# Nanobody variants against the bacterial ribonuclease VapC

The target is the bacterial ribonuclease VapC: MYLLDTNVISETRQANRADGNVRAWLNTIDPAEMYTSAIVMMELERGVLGMERKDGQQGGILRRWLEEVVKPTFKDRILPIDETTAEICARLHIPDKSPENDAWIAATAKQHGLTLATRNIKDFDHSGVKLINPFETV

The starting nanobody, numbered sequentially along its chain, is: DVQLVESGGGLVQPGGSLRLSCAASGFALSSYSMGWFRQAPGKEREFIGAISQGDDSTFYAVSVKGRFTISRDNSKNTLYLQMNSLRPEDTAVYYCAAAHFLFENEKYYKYWGQGTLVTVSS

The two are predicted to dock like this:
């Protein structure tokens, strides 16, 4: 069971441009085994909002993708932050503070025993979370 | 009520051509990635190809690449499969489907048509 990071979800937006390893990996997993986090959804929303300000036409394309593809795909599998998440996340900031959003994402994955799928293995390897990089061959 | 209805199936000789249609109702085709699948008698359902919601880019299974073409007409809310150079092994029930992601795995497809039979024989 997997928690998909922002960069993995974003890679799926255009199939003909998607990394071949990511596409192959996603074709082997059941969609019911894919989760994401509220923090990832915030990052996706922020990116869409930023593009809507910069380029309304491209922003509209991203908005439709987020609303009509991503949200329905992860319906009931967008994991929230709660008190348990917060306790785990706090431990990731001691002794050294981590990037805030990454810590929340890693804490969510740890809380639910999920493998975090991300391009940026190094950003999470100190967290003790199970990791996979779908951009690389197994 | 979301509905997909395939049509245009039938009997065709080897080397022939056929165009399948998939009419959508209850949703806009332009809002989904759309795929074609087929199921030969006694076999598992097989991915044929898909067309992306975004830029209408297409992706095909190796078995049909260069012979089959997917297109859509958003003004008619209809998806098409143009099949050329047909072979006996293309005999199957053909299904259209709507997905949240553009992938080969049929589990990513939420809405399915009932299928249309294509028979390729002399």
């Amino acid at each position: 069971m997997y928690l998909l990071d922002t960069n993995v979800i974003s890679e799926t937006r255009q199939a003909n441009r998607a990394d071949g390893n990511v596409r192959a990996w996603l074709n082997t997993i059941d969609p019911a085994e894919m989760y994401t986090s509220a923090i990832v959804m915030m990052e996706l929303e922020r990116g869409v909002l930023g593009m809507e300000r910069k380029d309304g036409q491209q922003g509209g394309i991203l908005r439709r993708w987020l609303e009509e593809v991503v949200k329905p795909t992860f319906k009931d599998r967008i994991l929230p932050i709660d008190e348990t998440t917060a306790e785990i996340c706090a431990r990731l900031h001691i002794p050294d503070k981590s990037p805030e959003n990454d810590a929340w994402i890693a804490a969510t994955a740890k809380q639910h025993g999920l493998t975090l799928a991300t391009r940026n293995i190094k950003d999470f390897d100190h967290s003790g979370v199970k990791l996979i990089n779908p951009f690389e061959t197994v | 009520d979301v509905q997909l209805v395939e049509s245009g199936g039938g009997l065709v000789q080897p080397g022939g051509s056929l165009r399948l249609s998939c009419a959508a109702s209850g949703f806009a085709l332009s809002s989904y990635s759309m795929g074609w699948f087929r199921q030969a008698p006694g076999k598992e359902r097989e991915f044929i190809g898909a067309i992306s919601q975004g830029d209408d880019s297409t992706f095909y299974a190796v078995s049909v690449k260069g012979r089959f073409t997917i297109s859509r007409d958003n003004s008619k809310n209809t998806l098409y499969l143009q099949m050329n150079s047909l072979r006996p092994e293309d005999t199957a029930v053909y299904y259209c489907a709507a997905a949240h992601f553009l992938f080969e795995n049929e589990k990513y497809y939420k809405y399915w048509g009932q299928g249309t039979l294509v028979t390729v024989s002399s």

All structures and binding effects described here are computed, not measured.

1. Looking at G54I, the predicted binding verdict is favorable. In the binder's CDR2, Gly54 has no stable contact, whereas isoleucine rests against target Arg64, Trp65 and Val69, with a backbone hydrogen bond to Arg64. Covering this largely nonpolar patch probably outweighs the loss of binder Ser57's contacts with target Asn16. This variant becomes the reference.

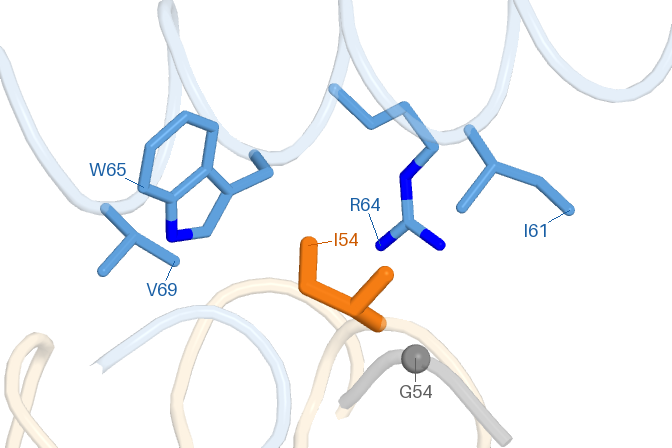
G54I beside target Ile61, Arg64, Trp65 and Val69, with the old residue in gray, the new in orange and target residues in blue. Throughout, dashed lines are the polar contacts of just the one model drawn; the description keeps to bonds found in a majority of the models.

2. Carrying M34S, Y108F and K110I, the binder is predicted to improve on the reference. In CDR3, Phe108 still lies against target Pro31 and Met34 but lacks tyrosine's hydrogen bond to the target's Leu26 backbone, which binder Asn105 now engages. Binder positions 34 (CDR1) and 110 (CDR3) make no lasting contact before or after. No single substitution can be credited, and all three are carried forward.

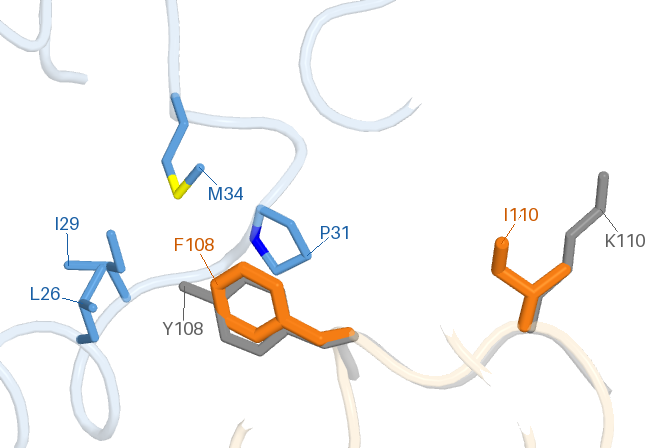
Y108F and K110I with target Leu26, Ile29, Pro31 and Met34.

3. The takeaway for F103M is that modelled binding improves. Both CDR3 side chains meet Arg23, Leu26 and Asn27 on a target helix, but flexible methionine may fit there more easily than a rigid ring. Among the accompanying shifts, binder Leu102 and Ser30 gain backbone hydrogen bonds to target Arg23 and Arg64, respectively. Met103 joins the reference.

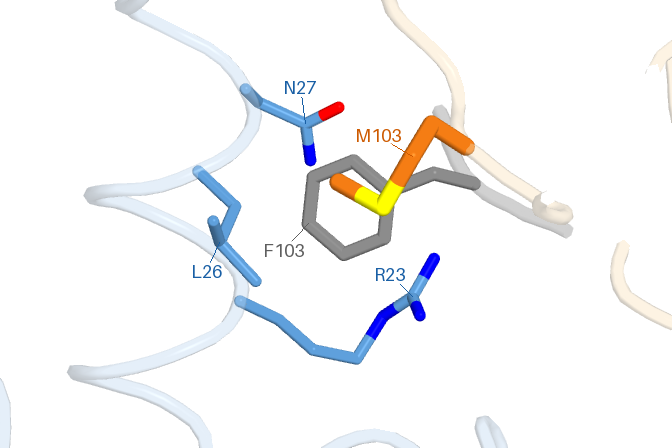
F103M with target Arg23, Leu26 and Asn27.

4. For S30Q, the computed verdict is neutral. In CDR1, Ser30's backbone hydrogen bond to target Arg64 gives way to a glancing contact, while binder Gln53 gains a bond to the target's Glu68 backbone. The changes may offset each other, and the reference keeps serine.

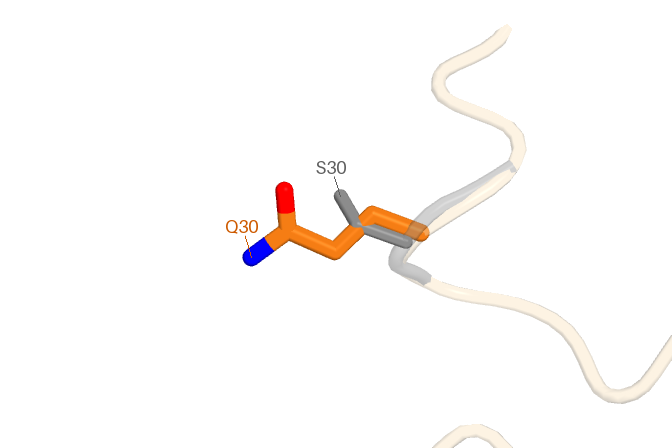
S30Q, with no target residue near enough to be drawn.

5. With L102Y, the binder is expected to bind about as well as the reference. CDR3 Leu102 offers a backbone hydrogen bond to target Arg23; tyrosine bonds to Arg23 and Asn27 and lies against both and Leu26. Binder Ser30, His100 and Phe101 lose contacts, however, perhaps cancelling the gains. Leucine stays.

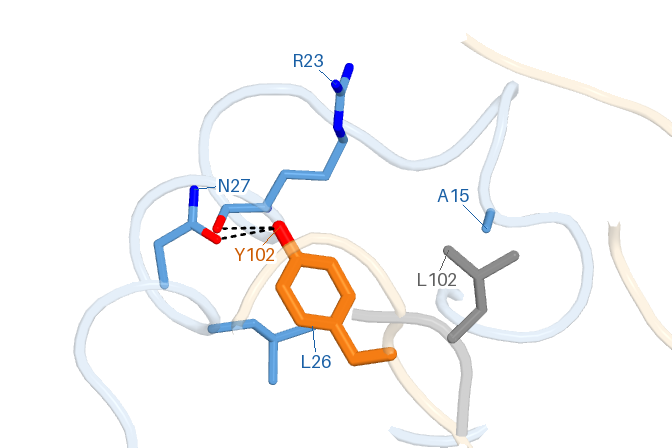
L102Y with target Ala15, Arg23, Leu26 and Asn27.

6. The takeaway for I54V is that predicted binding holds steady. Valine keeps the contact with target Trp65 and the backbone bond to Arg64, trading packing against Arg64 and Val69 for Ile61. Either branched hydrophobic side chain seems to suit this patch. The reference retains Ile54.

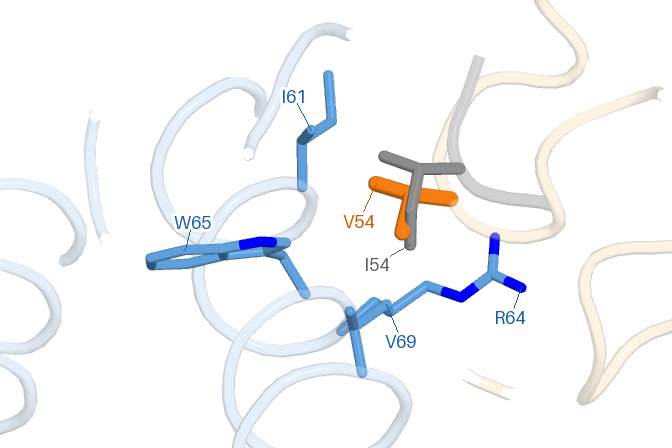
I54V with target Ile61, Arg64, Trp65 and Val69.

7. Looking at S31G, the modelled verdict is neutral. Serine and glycine at this CDR1 position both only graze target Glu68. Binder Ser30 loses its backbone bond to target Arg64 without evident cost, suggesting that the bond matters little. Glycine is not adopted.

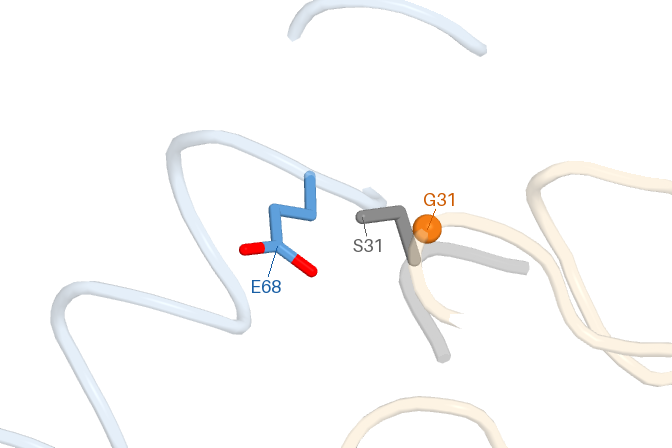
S31G with target Glu68.

8. Carrying S31F, the binder is essentially unchanged in predicted binding. The ring settles against target Glu68, which serine hardly reaches, while binder Leu102 and Met103 lose their contacts with target Arg23. An aromatic ring may gain little from an acidic neighbor. Ser31 remains.

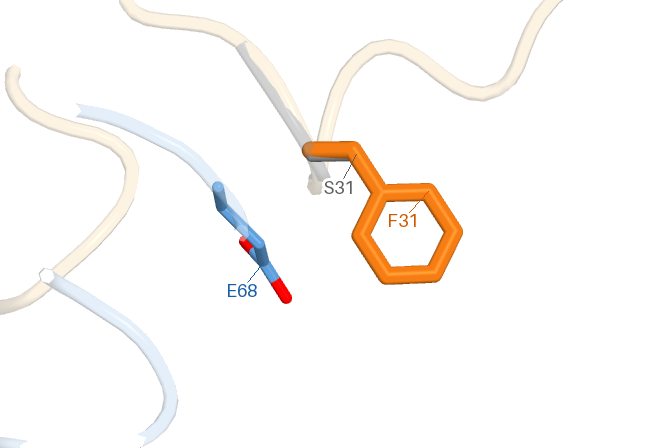
S31F with target Glu68.

9. The takeaway for H100R is that computed binding deteriorates. In CDR3, His100 touches target Pro72 and hydrogen-bonds to the backbone of Glu68. Arginine keeps only the proline contact, and binder Met103 loses touch with target Arg23. The long, charged side chain probably fits this helical surface less well than the compact imidazole, so it is set aside.

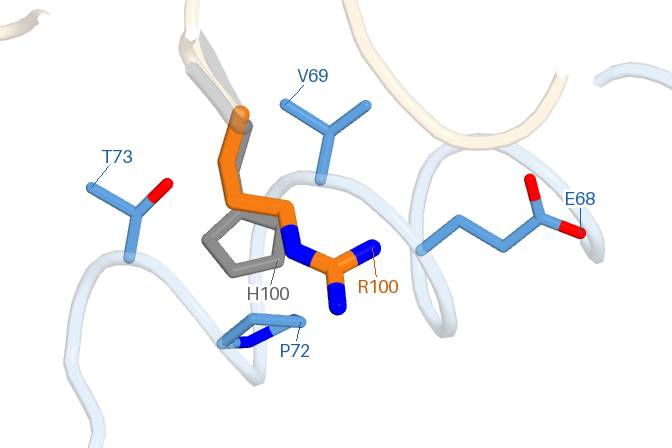
H100R with target Glu68, Val69, Pro72 and Thr73.

10. For E104S, the predicted verdict is unfavorable. Serine preserves this CDR3 position's hydrogen bonds to target Asn27 but not glutamate's packing against it. Binder Leu102 and Met103 also lose contact with target Arg23, although S31F tolerates the same losses. That points to glutamate's length or charge as the likelier factor, and Glu104 stays.

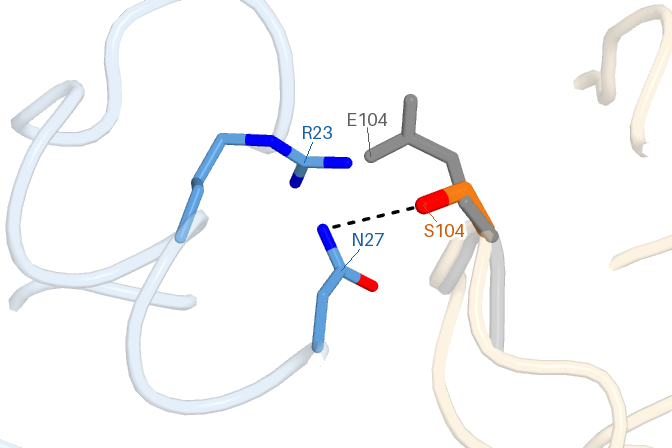
E104S with target Arg23 and Asn27.

11. With S30V, Q53N and H100F, the binder is predicted to be greatly impaired relative to the reference. Val30 loses the backbone bond to target Arg64, while Asn53 in CDR2 keeps the one glutamine makes. Phe100 still meets target Pro72 but cannot hydrogen-bond to Glu68 as histidine does. This echoes H100R, though the cost cannot be assigned to one substitution. None is kept.

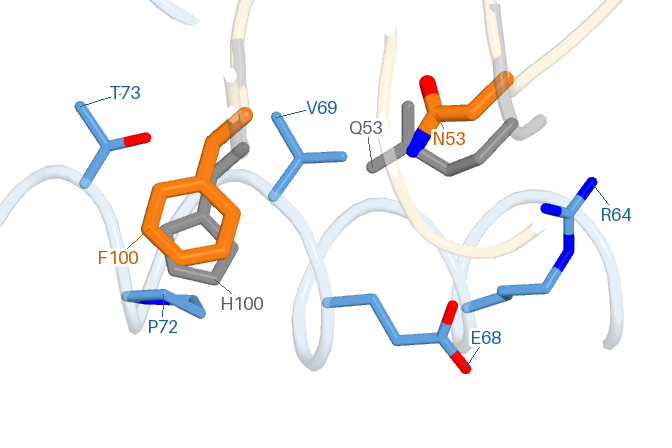
H100F and Q53N with target Arg64, Glu68, Val69, Pro72 and Thr73.

12. The takeaway for S30V, S57N and E104S is that modelled binding weakens. Here Val30 retains the backbone bond to target Arg64, and Asn57 in CDR2 turns a faint contact with target Asn16 into packing and a hydrogen bond. Ser104 again gives up packing against target Asn27. Since E104S is unfavorable alone, it plausibly accounts for the decline. The reference stands.

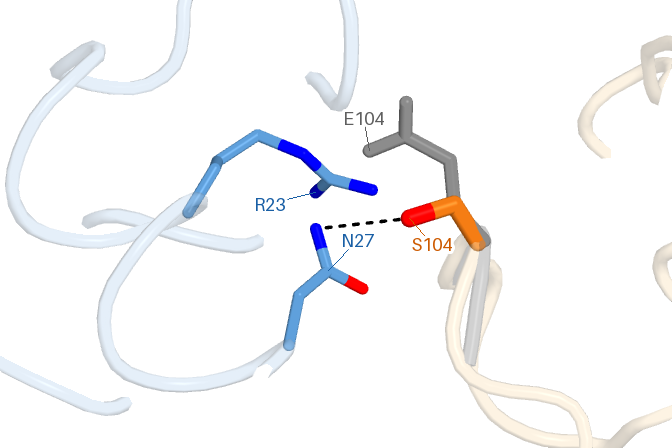
E104S with target Arg23 and Asn27.

13. Looking at S30Y, S57Y and E104L, the computed verdict is strongly unfavorable. In the reference, these positions respectively bond to target Arg64, brush Asn16 and hold Asn27. The variant cannot be placed reliably on the target, so there are no new contacts to explain the result. All three substitutions are dropped.

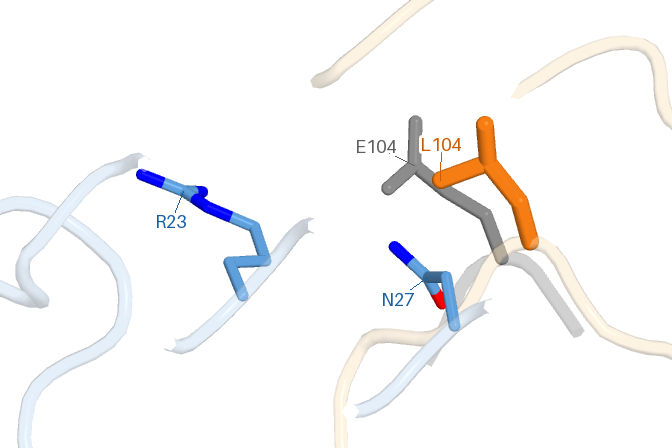
E104L with target Arg23 and Asn27.

14. Carrying F101L and F108Y, the binder is expected to bind better than the reference. In CDR3, Leu101 keeps phenylalanine's contacts with target Thr12, Val69 and Thr73 but releases Leu26. Tyr108 adds packing against target Leu26 and a hydrogen bond to its backbone, while still covering Pro31 and Met34. The substitutions may be complementary, but neither is tested alone. Both enter the reference.

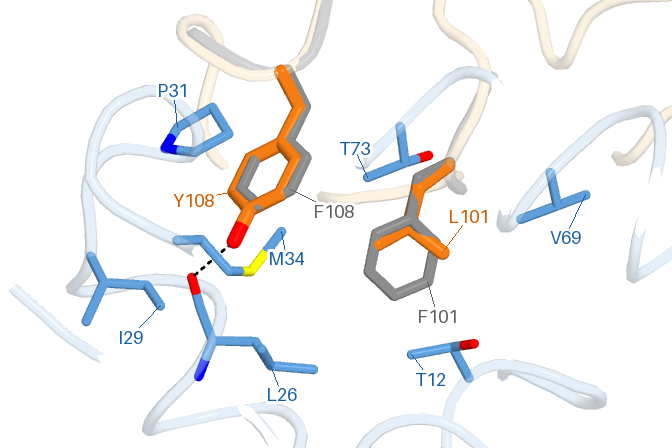
F101L and F108Y with target Thr12, Leu26, Pro31, Met34, Val69 and Thr73.

15. The takeaway for M103F is that predicted binding deteriorates sharply. The ring keeps methionine's partners and also reaches target Thr12. However, binder Ile54 and Leu102 lose their backbone bonds to target Arg64 and Arg23, and binder Leu101 leaves target Val69. Together with variant 3, this suggests that a rigid ring here unsettles the wider interface. Met103 is retained.

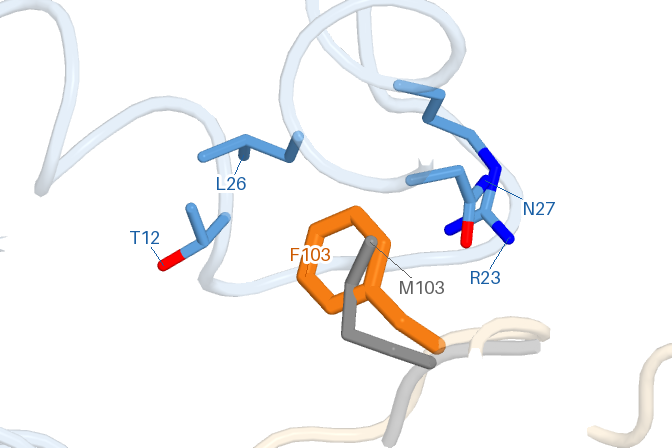
M103F with target Thr12, Arg23, Leu26 and Asn27.

16. For Y108R, the modelled verdict is unfavorable. Arginine still lies against target Pro31 and Met34, but loses tyrosine's packing and hydrogen bond at Leu26. This largely nonpolar patch probably prefers an aromatic ring to a charged group. The reference keeps Tyr108.

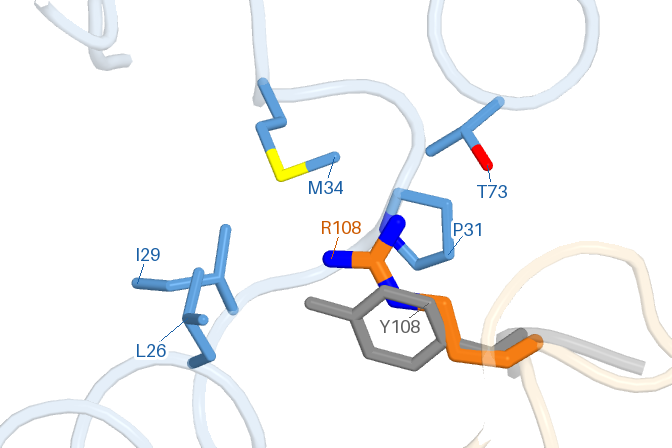
Y108R with target Leu26, Ile29, Pro31, Met34 and Thr73.

The best design overall is variant 14, which has a confidently modelled interface and is predicted to bind far better than the start. It differs from the start by M34S, G54I, F101L, F103M and K110I.

Its sequence is: DVQLVESGGGLVQPGGSLRLSCAASGFALSSYSSGWFRQAPGKEREFIGAISQIDDSTFYAVSVKGRFTISRDNSKNTLYLQMNSLRPEDTAVYYCAAAHLLMENEKYYIYWGQGTLVTVSS

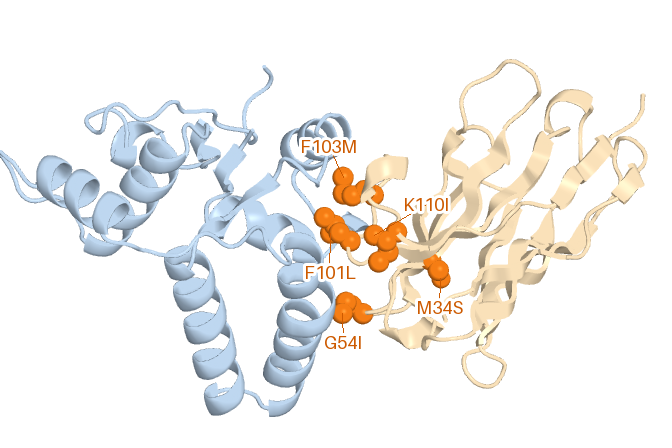
The whole final complex, with the target in pale blue, the binder in pale orange and side chains that differ from the start as orange spheres.

Against VapC, the predictions favor an interface carried by CDR3 and supported by CDR2. Binder position 54 suits a branched hydrophobic residue, isoleucine or valine, beside target Trp65. Position 103 favors flexible methionine against target Arg23, Leu26 and Asn27. Position 104 favors glutamate, which in the best design both holds target Asn27 and forms a salt bridge with Arg23. The preferred pairing at binder positions 101 and 108 is leucine, facing target Thr12, Val69 and Thr73, with tyrosine, facing target Leu26, Pro31 and Met34. Histidine is the best residue tried at binder position 100, next to target Pro72. Binder Asn105 bonds to target Asn27 and Ile29, and binder Lys107 pairs with target Asp30, though neither position is varied.

The predictions argue against phenylalanine at binder position 103, serine at 104 and arginine at 100 or 108, and against the combined substitutions that include H100F or E104L. The single substitutions tried at 30, 31 and 102 bring no predicted gain. Added contacts alone are a poor guide, so a larger side chain is best judged together with what the rest of the binder gives up to accommodate it.